The binder covers a mostly helical surface on a bacterial cyclic nucleotide-binding protein. One side of that surface is a long helix that mixes hydrophobic side chains with arginines. The other is a short helix and loop exposing a methionine and a pair of isoleucines, with glutamates close by.

Target sequence: MALDDDIALLARVPLFASLGGEPVRLLAFSAETRFLRAGDVLFKEGQAADCGYVIGEGRISLTNDGGLTDHLAGPGSLIGEMALIIETLRPATATARDPVTVLRIPRALFRRVLTEFPDAAQRVHEDFREKMRATTADLLRVGRLFERG

Starting binder, a 93-residue minibinder: MSKKELLKQLKKELREERKEAKKNGDEEEIELIEELIELVEELEENPGDEEKAVEIYEQMEILYEKFPKENNPQQILIVSKFFYVFFKIFNDF

Structure prediction before any mutation:
């Protein structure tokens, strides 16, 4: 994909949209494009995860041994968001359902972007903080209703 | 990966950051990290305790007022990692 297409794709991802234009441009410039054929496995459940993937074209099926039905991810989806933040294991096997193009975002690249753009890092941090505040407020509201019932 | 395994991994990474901070003599970062480790340990000791989780979030808000310092991207990264993992524990598990 051309750089401008990669920038537009990454800007659709909520985590990256919070960063702003210059950080997204650095991600797009530095990300690795990969191509998969239908049936190719991108990663297997239990493998160490050091990167996330943004789907540009095609669909990826996420399945695990726990018997959970698969989740089907399409263009604009970020797979492995947690791997950008913390060392972890792949919770599912990712298999291409048709021809797929992905942008690979290493955790080290994401960390570098946040280090080089402190204002962008602050915006991402505030987004996480606000999500947590909303979750906590919901927990307190449910508890109060239960106590009155 | 379970909530328990995720908390173990977070604590492992905080300990690695603490080791680096001690090597560098960064006392503010050491203080931040040690307080975060204590909060992780409280979560580990009280799995599924939503009331405890709210208390820990309130402690994080206090800690956030002291840290991260505005120009310290490493402190931003450390605190953001904990908020992200904590958010995921309550929304995905």
């Amino acid at each position: 994909m051309a750089l401008d297409d990669d920038i537009a794709l990454l800007a659709r991802v909520p985590l990256f949209a919070s960063l702003g234009g210059e950080p997204v441009r650095l991600l797009a410039f530095s990300a690795e494009t990969r191509f998969l054929r239908a049936g190719d496995v991108l990663f297997k459940e239990g493998q160490a995860a050091d990167c996330g993937y943004v789907i540009g074209e095609g669909r990826i099926s996420l399945t695990n041994d726990g018997g959970l039905t698969d989740h089907l991810a399409g263009p604009g989806s970020l797979i492995g968001e947690m791997a950008l933040i913390i060392e972890t294991l792949r919770p599912a096997t990712a298999t291409a359902r048709d021809p797929v193009t992905v942008l690979r975002i290493p955790r080290a690249l994401f960390r570098r972007v946040l280090t080089e753009f402190p204002d962008a890092a602050q915006r991402v941090h505030e987004d996480f903080r606000e999500k947590m505040r909303a979750t906590t407020a919901d927990l307190l509201r449910v508890g109060r209703l239960f106590e009155r019932g | 990966m379970s909530k328990k395994e995720l908390l173990k991994q977070l604590k492992k990474e905080l300990r690695e950051e603490r080791k680096e901070a001690k090597k560098n003599g960064d006392e503010e970062e050491i203080e931040l990290i040690e307080e975060l480790i204590e909060l992780v340990e409280e979560l580990e000791e009280n799995p599924g305790d939503e009331e405890k989780a709210v208390e820990i979030y309130e402690q994080m808000e206090i800690l956030y007022e002291k840290f991260p310092k505005e120009n310290n991207p490493q402190q931003i990264l450390i605190v953001s990692k904990f908020f992200y993992v904590f958010f995921k524990i309550f929304n995905d598990f």

All structures and binding outcomes described here come from computation, and none has been measured in an experiment.

At the start, binder helix 4 runs through the middle of the site, reaching target L114, I85, F128 and M132. Helix 3 follows the target's long helix from H125 to L140 and forms salt bridges with its R129 and R133. Helix 1 covers the target loop at I86 and E87. Each mutant is made from, and compared with, the template, meaning the best design so far. Substitutions always refer to the binder.

The first mutant combines Q9E in helix 1 with V54L in helix 3, and it scores below the template. Binder Q9 lies against target I86 and E87. Glutamate keeps the I86 contact but sets a negative charge beside E87, a likely source of repulsion. At position 54, valine touches target T136, L139 and L140, whereas the longer leucine misses L139, as does binder E50 in this mutant. Either substitution could be responsible, and neither is kept.

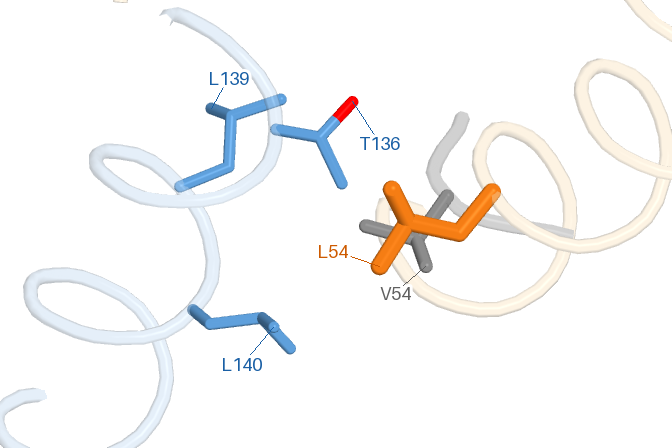
V54L beside target T136, L139 and L140, with the old side chain in gray, the new one in orange and target residues in blue. These views use one predicted model apiece and draw its polar contacts as dashes; the discussion ignores those that don't recur across predictions.

Q9H with Y84F ranks about level with the template. Histidine at 9 only grazes the target loop. In helix 4, phenylalanine keeps the tyrosine's contacts with target E81, M82, I85 and F128 but has no hydroxyl to bond to the M82 backbone. This suggests that nonpolar contact matters more at 84 than the hydrogen bond does, although the two substitutions could be offsetting each other. The template stays.

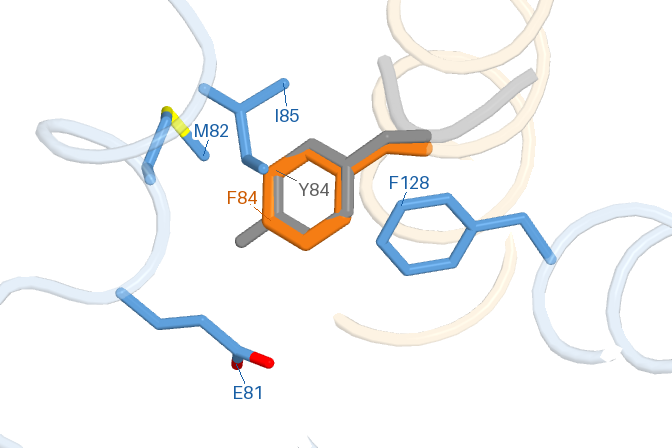
Y84F with target E81, M82, I85 and F128.

For L10R plus K81M, predicted affinity is lower. Methionine at 81, in helix 4, still meets target I85 and removes a positive charge near target R111, which looks favorable on paper. Arginine at 10 still reaches target I86, but puts a charged group where leucine offered a purely hydrophobic partner. Binder F83 also loses target M132. The contacts do not single out a cause, and the pair is dropped.

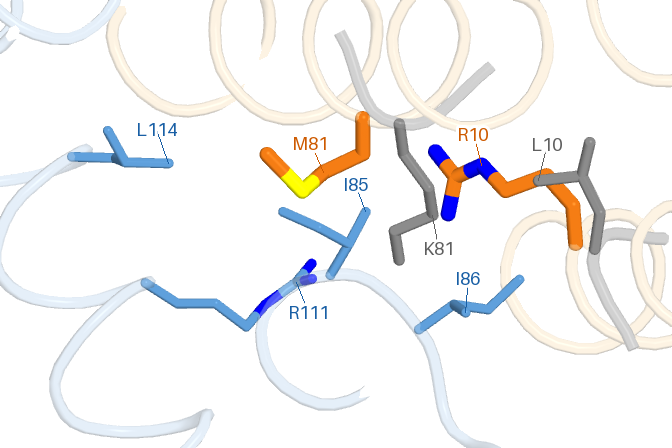
K81M and L10R with target I85, I86, R111 and L114.

K88Q, alone in helix 4, is predicted to stabilize the complex. Both lysine and glutamine rest against target M82, so a neutral amide may simply be easier than a charge to hold beside that hydrophobic residue. Elsewhere, binder Y84 gains a hydrogen bond to target E81, and binder M60 and F86 reach target M132 and T136, while binder V54 loses T136 and Y64 loses its bond to target E126. This mutant becomes the template.

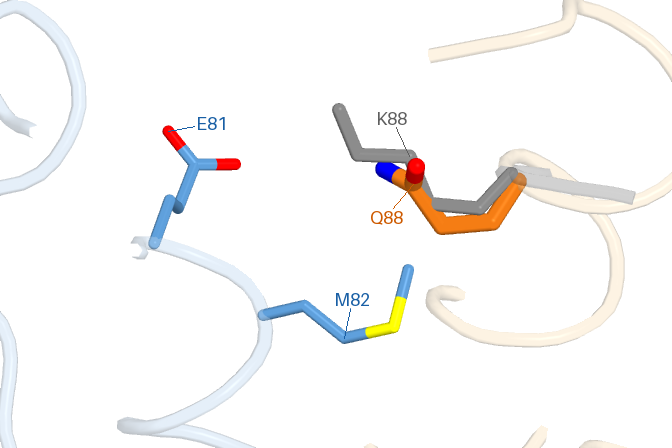
K88Q near target E81 and M82.

Pairing M1K with E51F gives a mutant that ranks lower. The N-terminal methionine touches target T88, but lysine finds no lasting partner. Phenylalanine at 51, in helix 3, reaches target G143 and E147, where glutamate made no steady contact. Meanwhile binder S80 loses its hydrogen bond to target H125, and binder E65 its salt bridge to target R129. New contact at the edge apparently fails to cover these losses, so both substitutions are discarded.

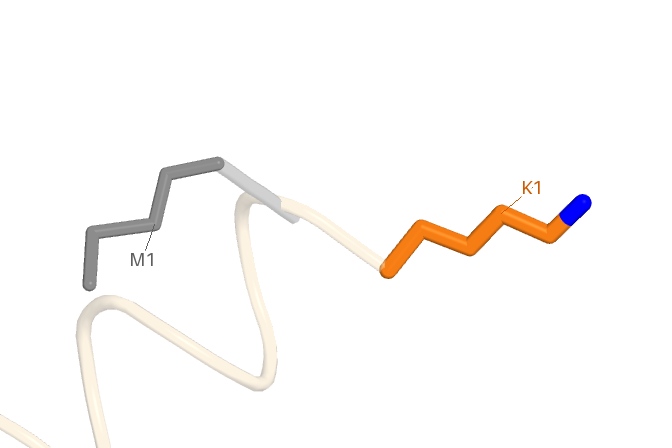
M1K, with the old binder laid onto the new pose and no target residue close enough to be drawn.

Q9H with F93L scores far below the template. Histidine again gives up the glutamine's firm contact with the target loop, only brushing E87 and T88. Leucine at the C-terminus skims target L139, while the original phenylalanine had no steady target contact. Since Q9H was tolerated alongside Y84F, suspicion falls on F93L or on the combination in this template, but the small contact changes do not explain so large a drop. Neither is retained.

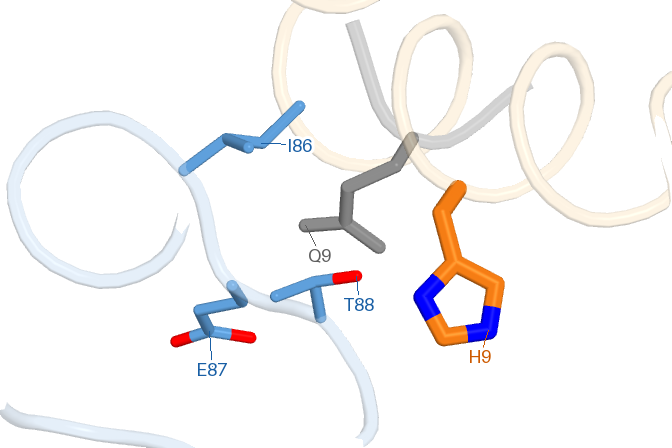
Q9H beside target I86, E87 and T88.

L77S and Y84V, both in helix 4, are together predicted to destabilize the complex strongly. Binder L77 sits against target L114, and the small, polar serine loses that contact. Valine at 84 still touches target M82, I85 and F128, but neither reaches nor bonds to E81. Shrinking two central side chains at once probably leaves the interface poorly filled, though their shares of the loss cannot be separated. The template is unchanged.

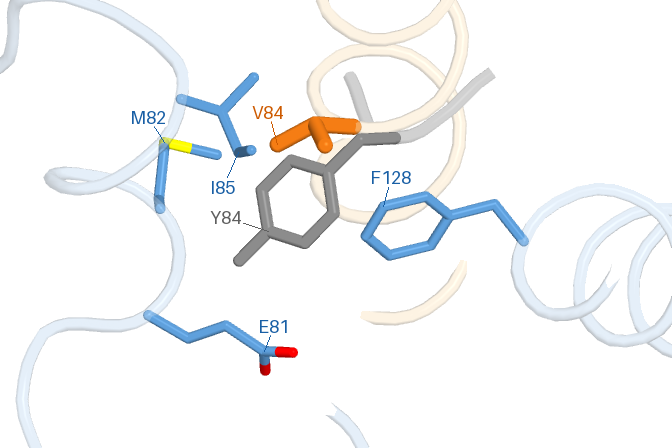
Y84V with target E81, M82, I85 and F128.

The helix 4 mutant carrying S80A and F83Q ranks higher. Serine at 80 was hydrogen-bonded to target H125 and touched F128, whereas alanine lies against target I85. Phenylalanine at 83 spanned target H125, F128, R129 and M132, and glutamine keeps only F128. Nearby, binder P68 and N71 gain contact with target H125 and P118. One reading is that removing a bulky ring and a hydroxyl lets the helix settle more comfortably, helped by alanine's preference for helices. The gain belongs to the pair, and both enter the template.

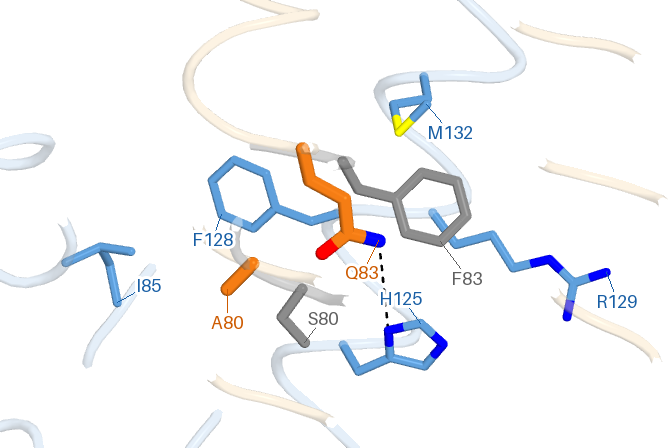
F83Q and S80A with target I85, H125, F128, R129 and M132.

With N91F alone, predicted affinity is much lower. In this template the asparagine, in the loop after helix 4, has no steady target contact. Phenylalanine gains one with target T135, but binder V54 loses target L140 and binder Y57 loses target R133 and T136. The ring may be wedging helix 3 away from the target's long helix. N91 stays.

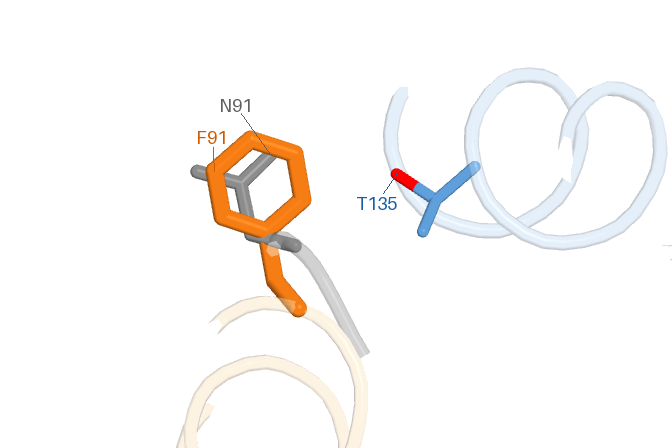
N91F next to target T135.

E61D with K81M ranks lower than the template. Binder E61, in helix 3, forms salt bridges with both target R129 and R133, and the shorter aspartate holds only R129. Methionine at 81 touches target I85 and I86 but cannot make the lysine's hydrogen bond to the I85 backbone. Both mutants containing K81M have lost ground, which hints that lysine is useful despite nearby target R111, though each had a second substitution. This pair is set aside.

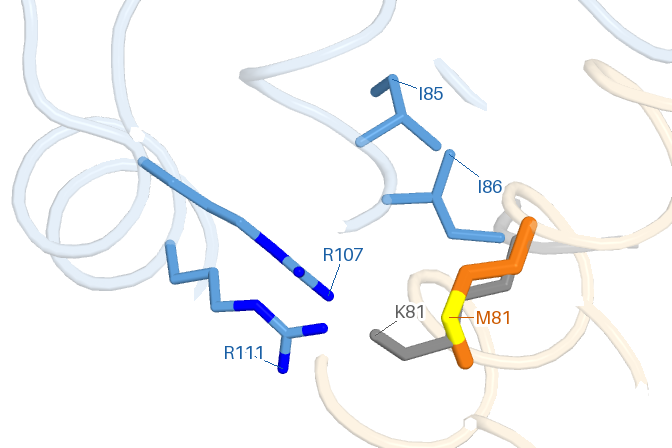
K81M with target I85, I86, R107 and R111.

Combining E61D with Y84I gives a mutant that scores above the template. Aspartate again keeps only the salt bridge to target R129. Isoleucine at 84 stays against target E81, M82 and I85, giving up the F128 contact and the tyrosine's hydrogen bond to E81. A compact aliphatic side chain may suit this largely hydrophobic patch. If so, the earlier loss with valine could reflect its smaller size or its partner, L77S. Neither substitution is tested alone, and both are carried forward in the new template.

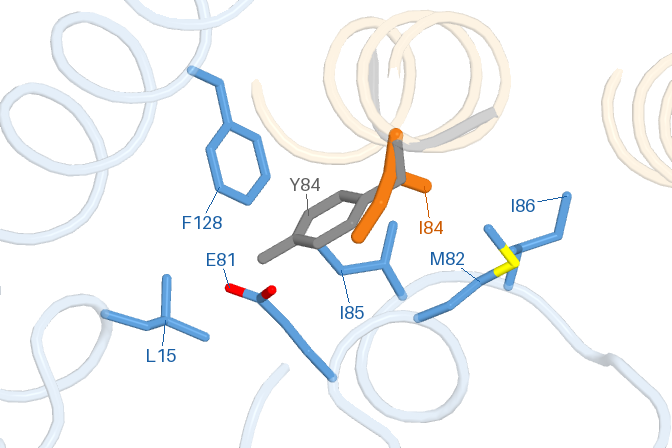
Y84I with target L15, E81, M82, I85, I86 and F128.

E58D plus N91F scores far lower. Binder E58, in helix 3, has no steady target contact in the template, and N91 only grazes target T135. The mutant cannot be placed on the target with confidence, so its contacts cannot be interpreted. N91F is the likelier cause, given its earlier result alone, but E58D may contribute. The template stands.

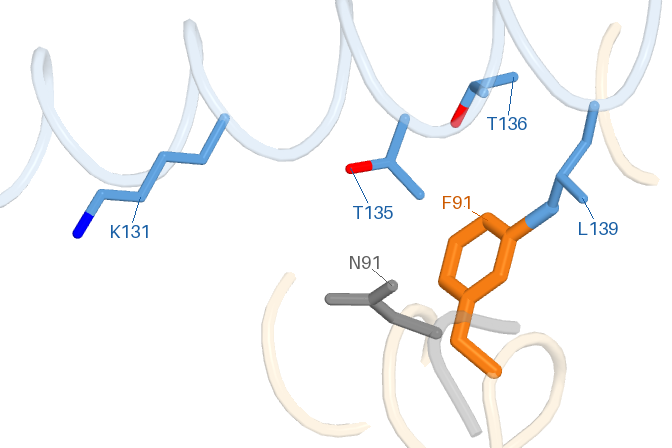
N91F with target K131, T135, T136 and L139.

N91F by itself, now on the template containing D61 and I84, is predicted to destabilize the complex greatly. The ring meets target T135 and L139, yet binder E50 loses L139, M60 loses target M132 and A80 loses target F128. On two different templates, then, this substitution adds local contact while other contacts fall away, suggesting that the position cannot take such bulk without disturbing the fit. It is not kept.

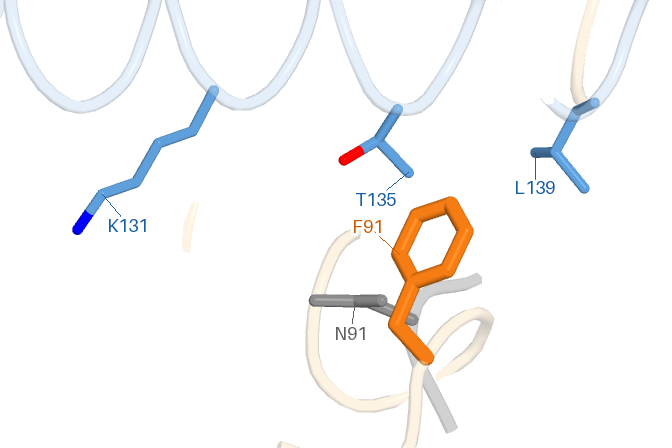
N91F with target K131, T135 and L139.

Predicted affinity is far lower for L10V with F90W. Valine at 10 still touches target I86. Tryptophan, near the end of helix 4, adds target T135 to the L139 contact that phenylalanine already made. However, binder Y57 loses target R133 and T136, and binder M60 loses target M132. The resemblance to N91F suggests crowding near T135, although valine's smaller size and weaker helix preference could also matter. Both are left out.

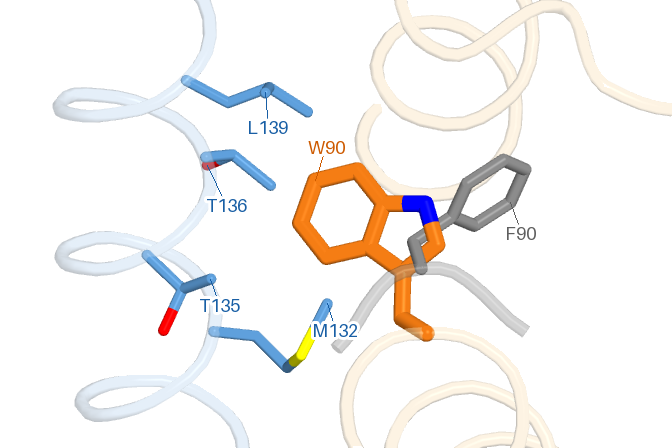
F90W with target M132, T135, T136 and L139.

F67Y and N71G, in the loop between helices 3 and 4, leave the score essentially unchanged. Neither aromatic residue at 67 makes a steady target contact. Binder N71 rests against target P118, while glycine only skims P118 and Q122. That peripheral contact appears to contribute little, and the template is retained.

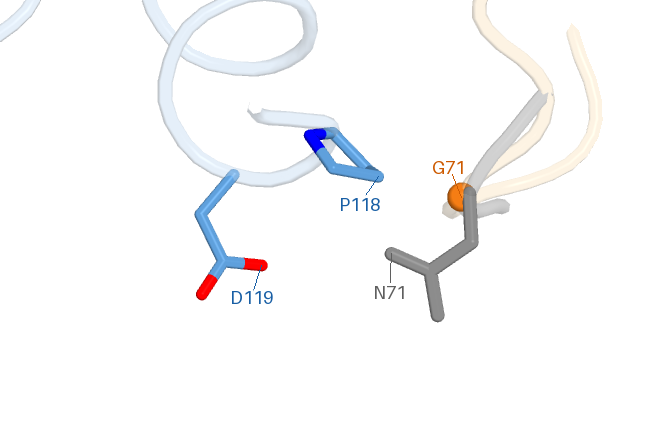
N71G near target P118 and D119.

Q9F with Q59K ranks far lower. In the template, binder Q9 contacts target I86 and E87, while Q59 in helix 3 has no steady target partner. No reliable binding arrangement emerges for the mutant. A large ring may fit poorly against the target loop, but there are no dependable contacts to confirm this or to clear Q59K. Neither is adopted.

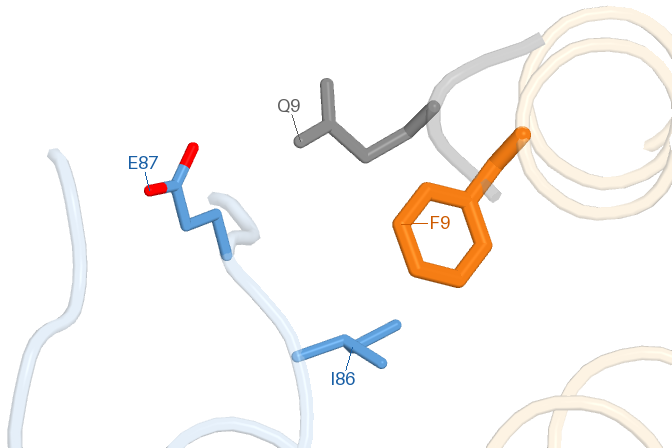
Q9F beside target I86 and E87.

The mutant with L10Q and P68F scores far below the template, and its position on the target is uncertain. Glutamine makes a hydrophobic partner of target I86 polar. Phenylalanine replaces a proline that touches target H125 and probably helps shape the binder's loop. Either could upset the fold or the interface, and both are dropped.

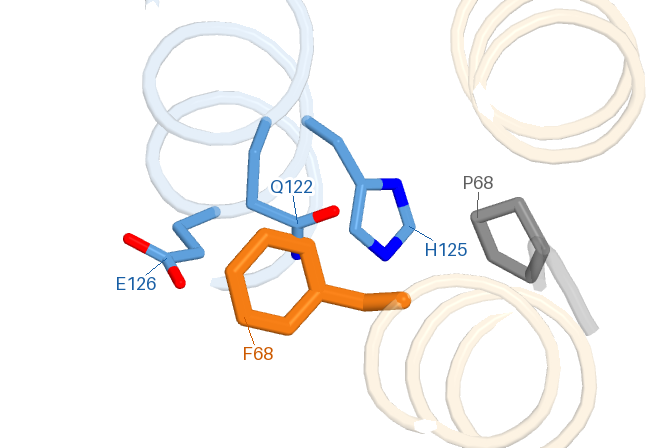
P68F with target Q122, H125 and E126, the mutant laid onto the earlier design's pose.

E13D together with F86H is predicted to destabilize the complex severely, again without a trustworthy placement. In the template, binder E13 touches target I86 and bonds to the E87 backbone, which a shorter aspartate might not reach. Binder F86, in helix 4, lies against target M132 and T135, where histidine would offer a smaller, more polar ring. Both explanations are conjecture, and the template stays.

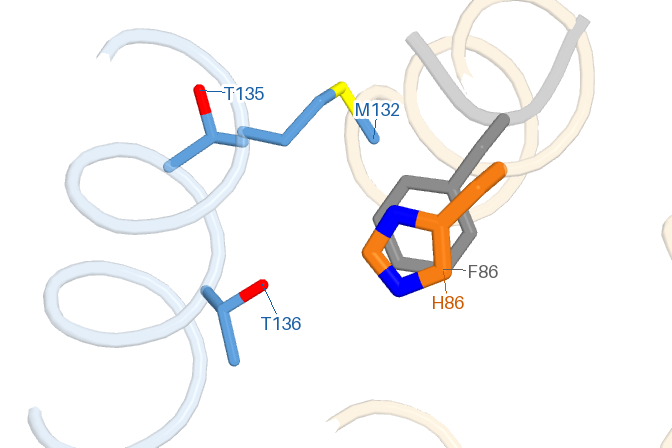
F86H with target M132, T135 and T136.

The best design overall carries E61D, S80A, F83Q, Y84I and K88Q. It ranks far higher than the starting binder, and its interface is predicted with confidence.

Final sequence: MSKKELLKQLKKELREERKEAKKNGDEEEIELIEELIELVEELEENPGDEEKAVEIYEQMDILYEKFPKENNPQQILIVAKFQIVFFQIFNDF

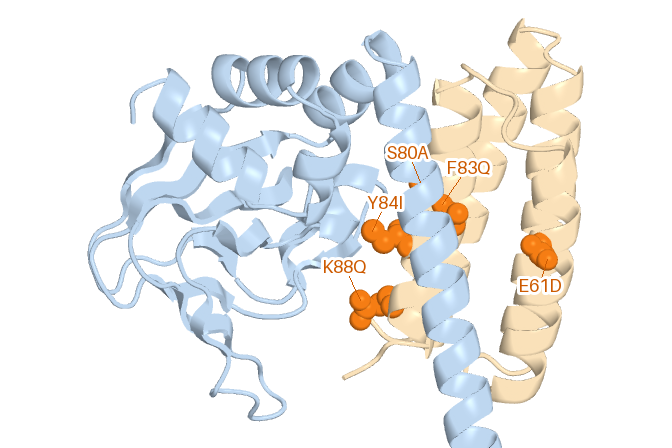
The whole final complex, with the target in pale blue, the binder in pale orange and side chains that differ from the start as orange spheres.

For this target, the predictions favor a closely fitted, mostly hydrophobic helix 4. Binder L77 meets target L114, a small A80 sits against target I85 and F128, and an aliphatic I84 covers target M82 and I85. Aromatic binder F86, F87 and F90 line the target's long helix from F128 to L139. Neutral glutamine is favored at binder 88 and, together with A80, at 83.

Around this core, the modelled interface uses binder V54, Y57 and M60 along the target's long helix, acidic side chains at binder 61 and 17 for target R129 and R111, and binder K81 and E13 for hydrogen bonds to the target backbone. Binder Q9 and L10 cover target I86.

The clearest thing to avoid is phenylalanine at binder 91, beside target T135. Evidence from paired substitutions also argues against enlarging binder 90, making binder 10, 77 or 86 polar, replacing K81 with methionine, or placing another acid beside target E87. The predictions favor an added contact only where the rest of the interface can stay seated.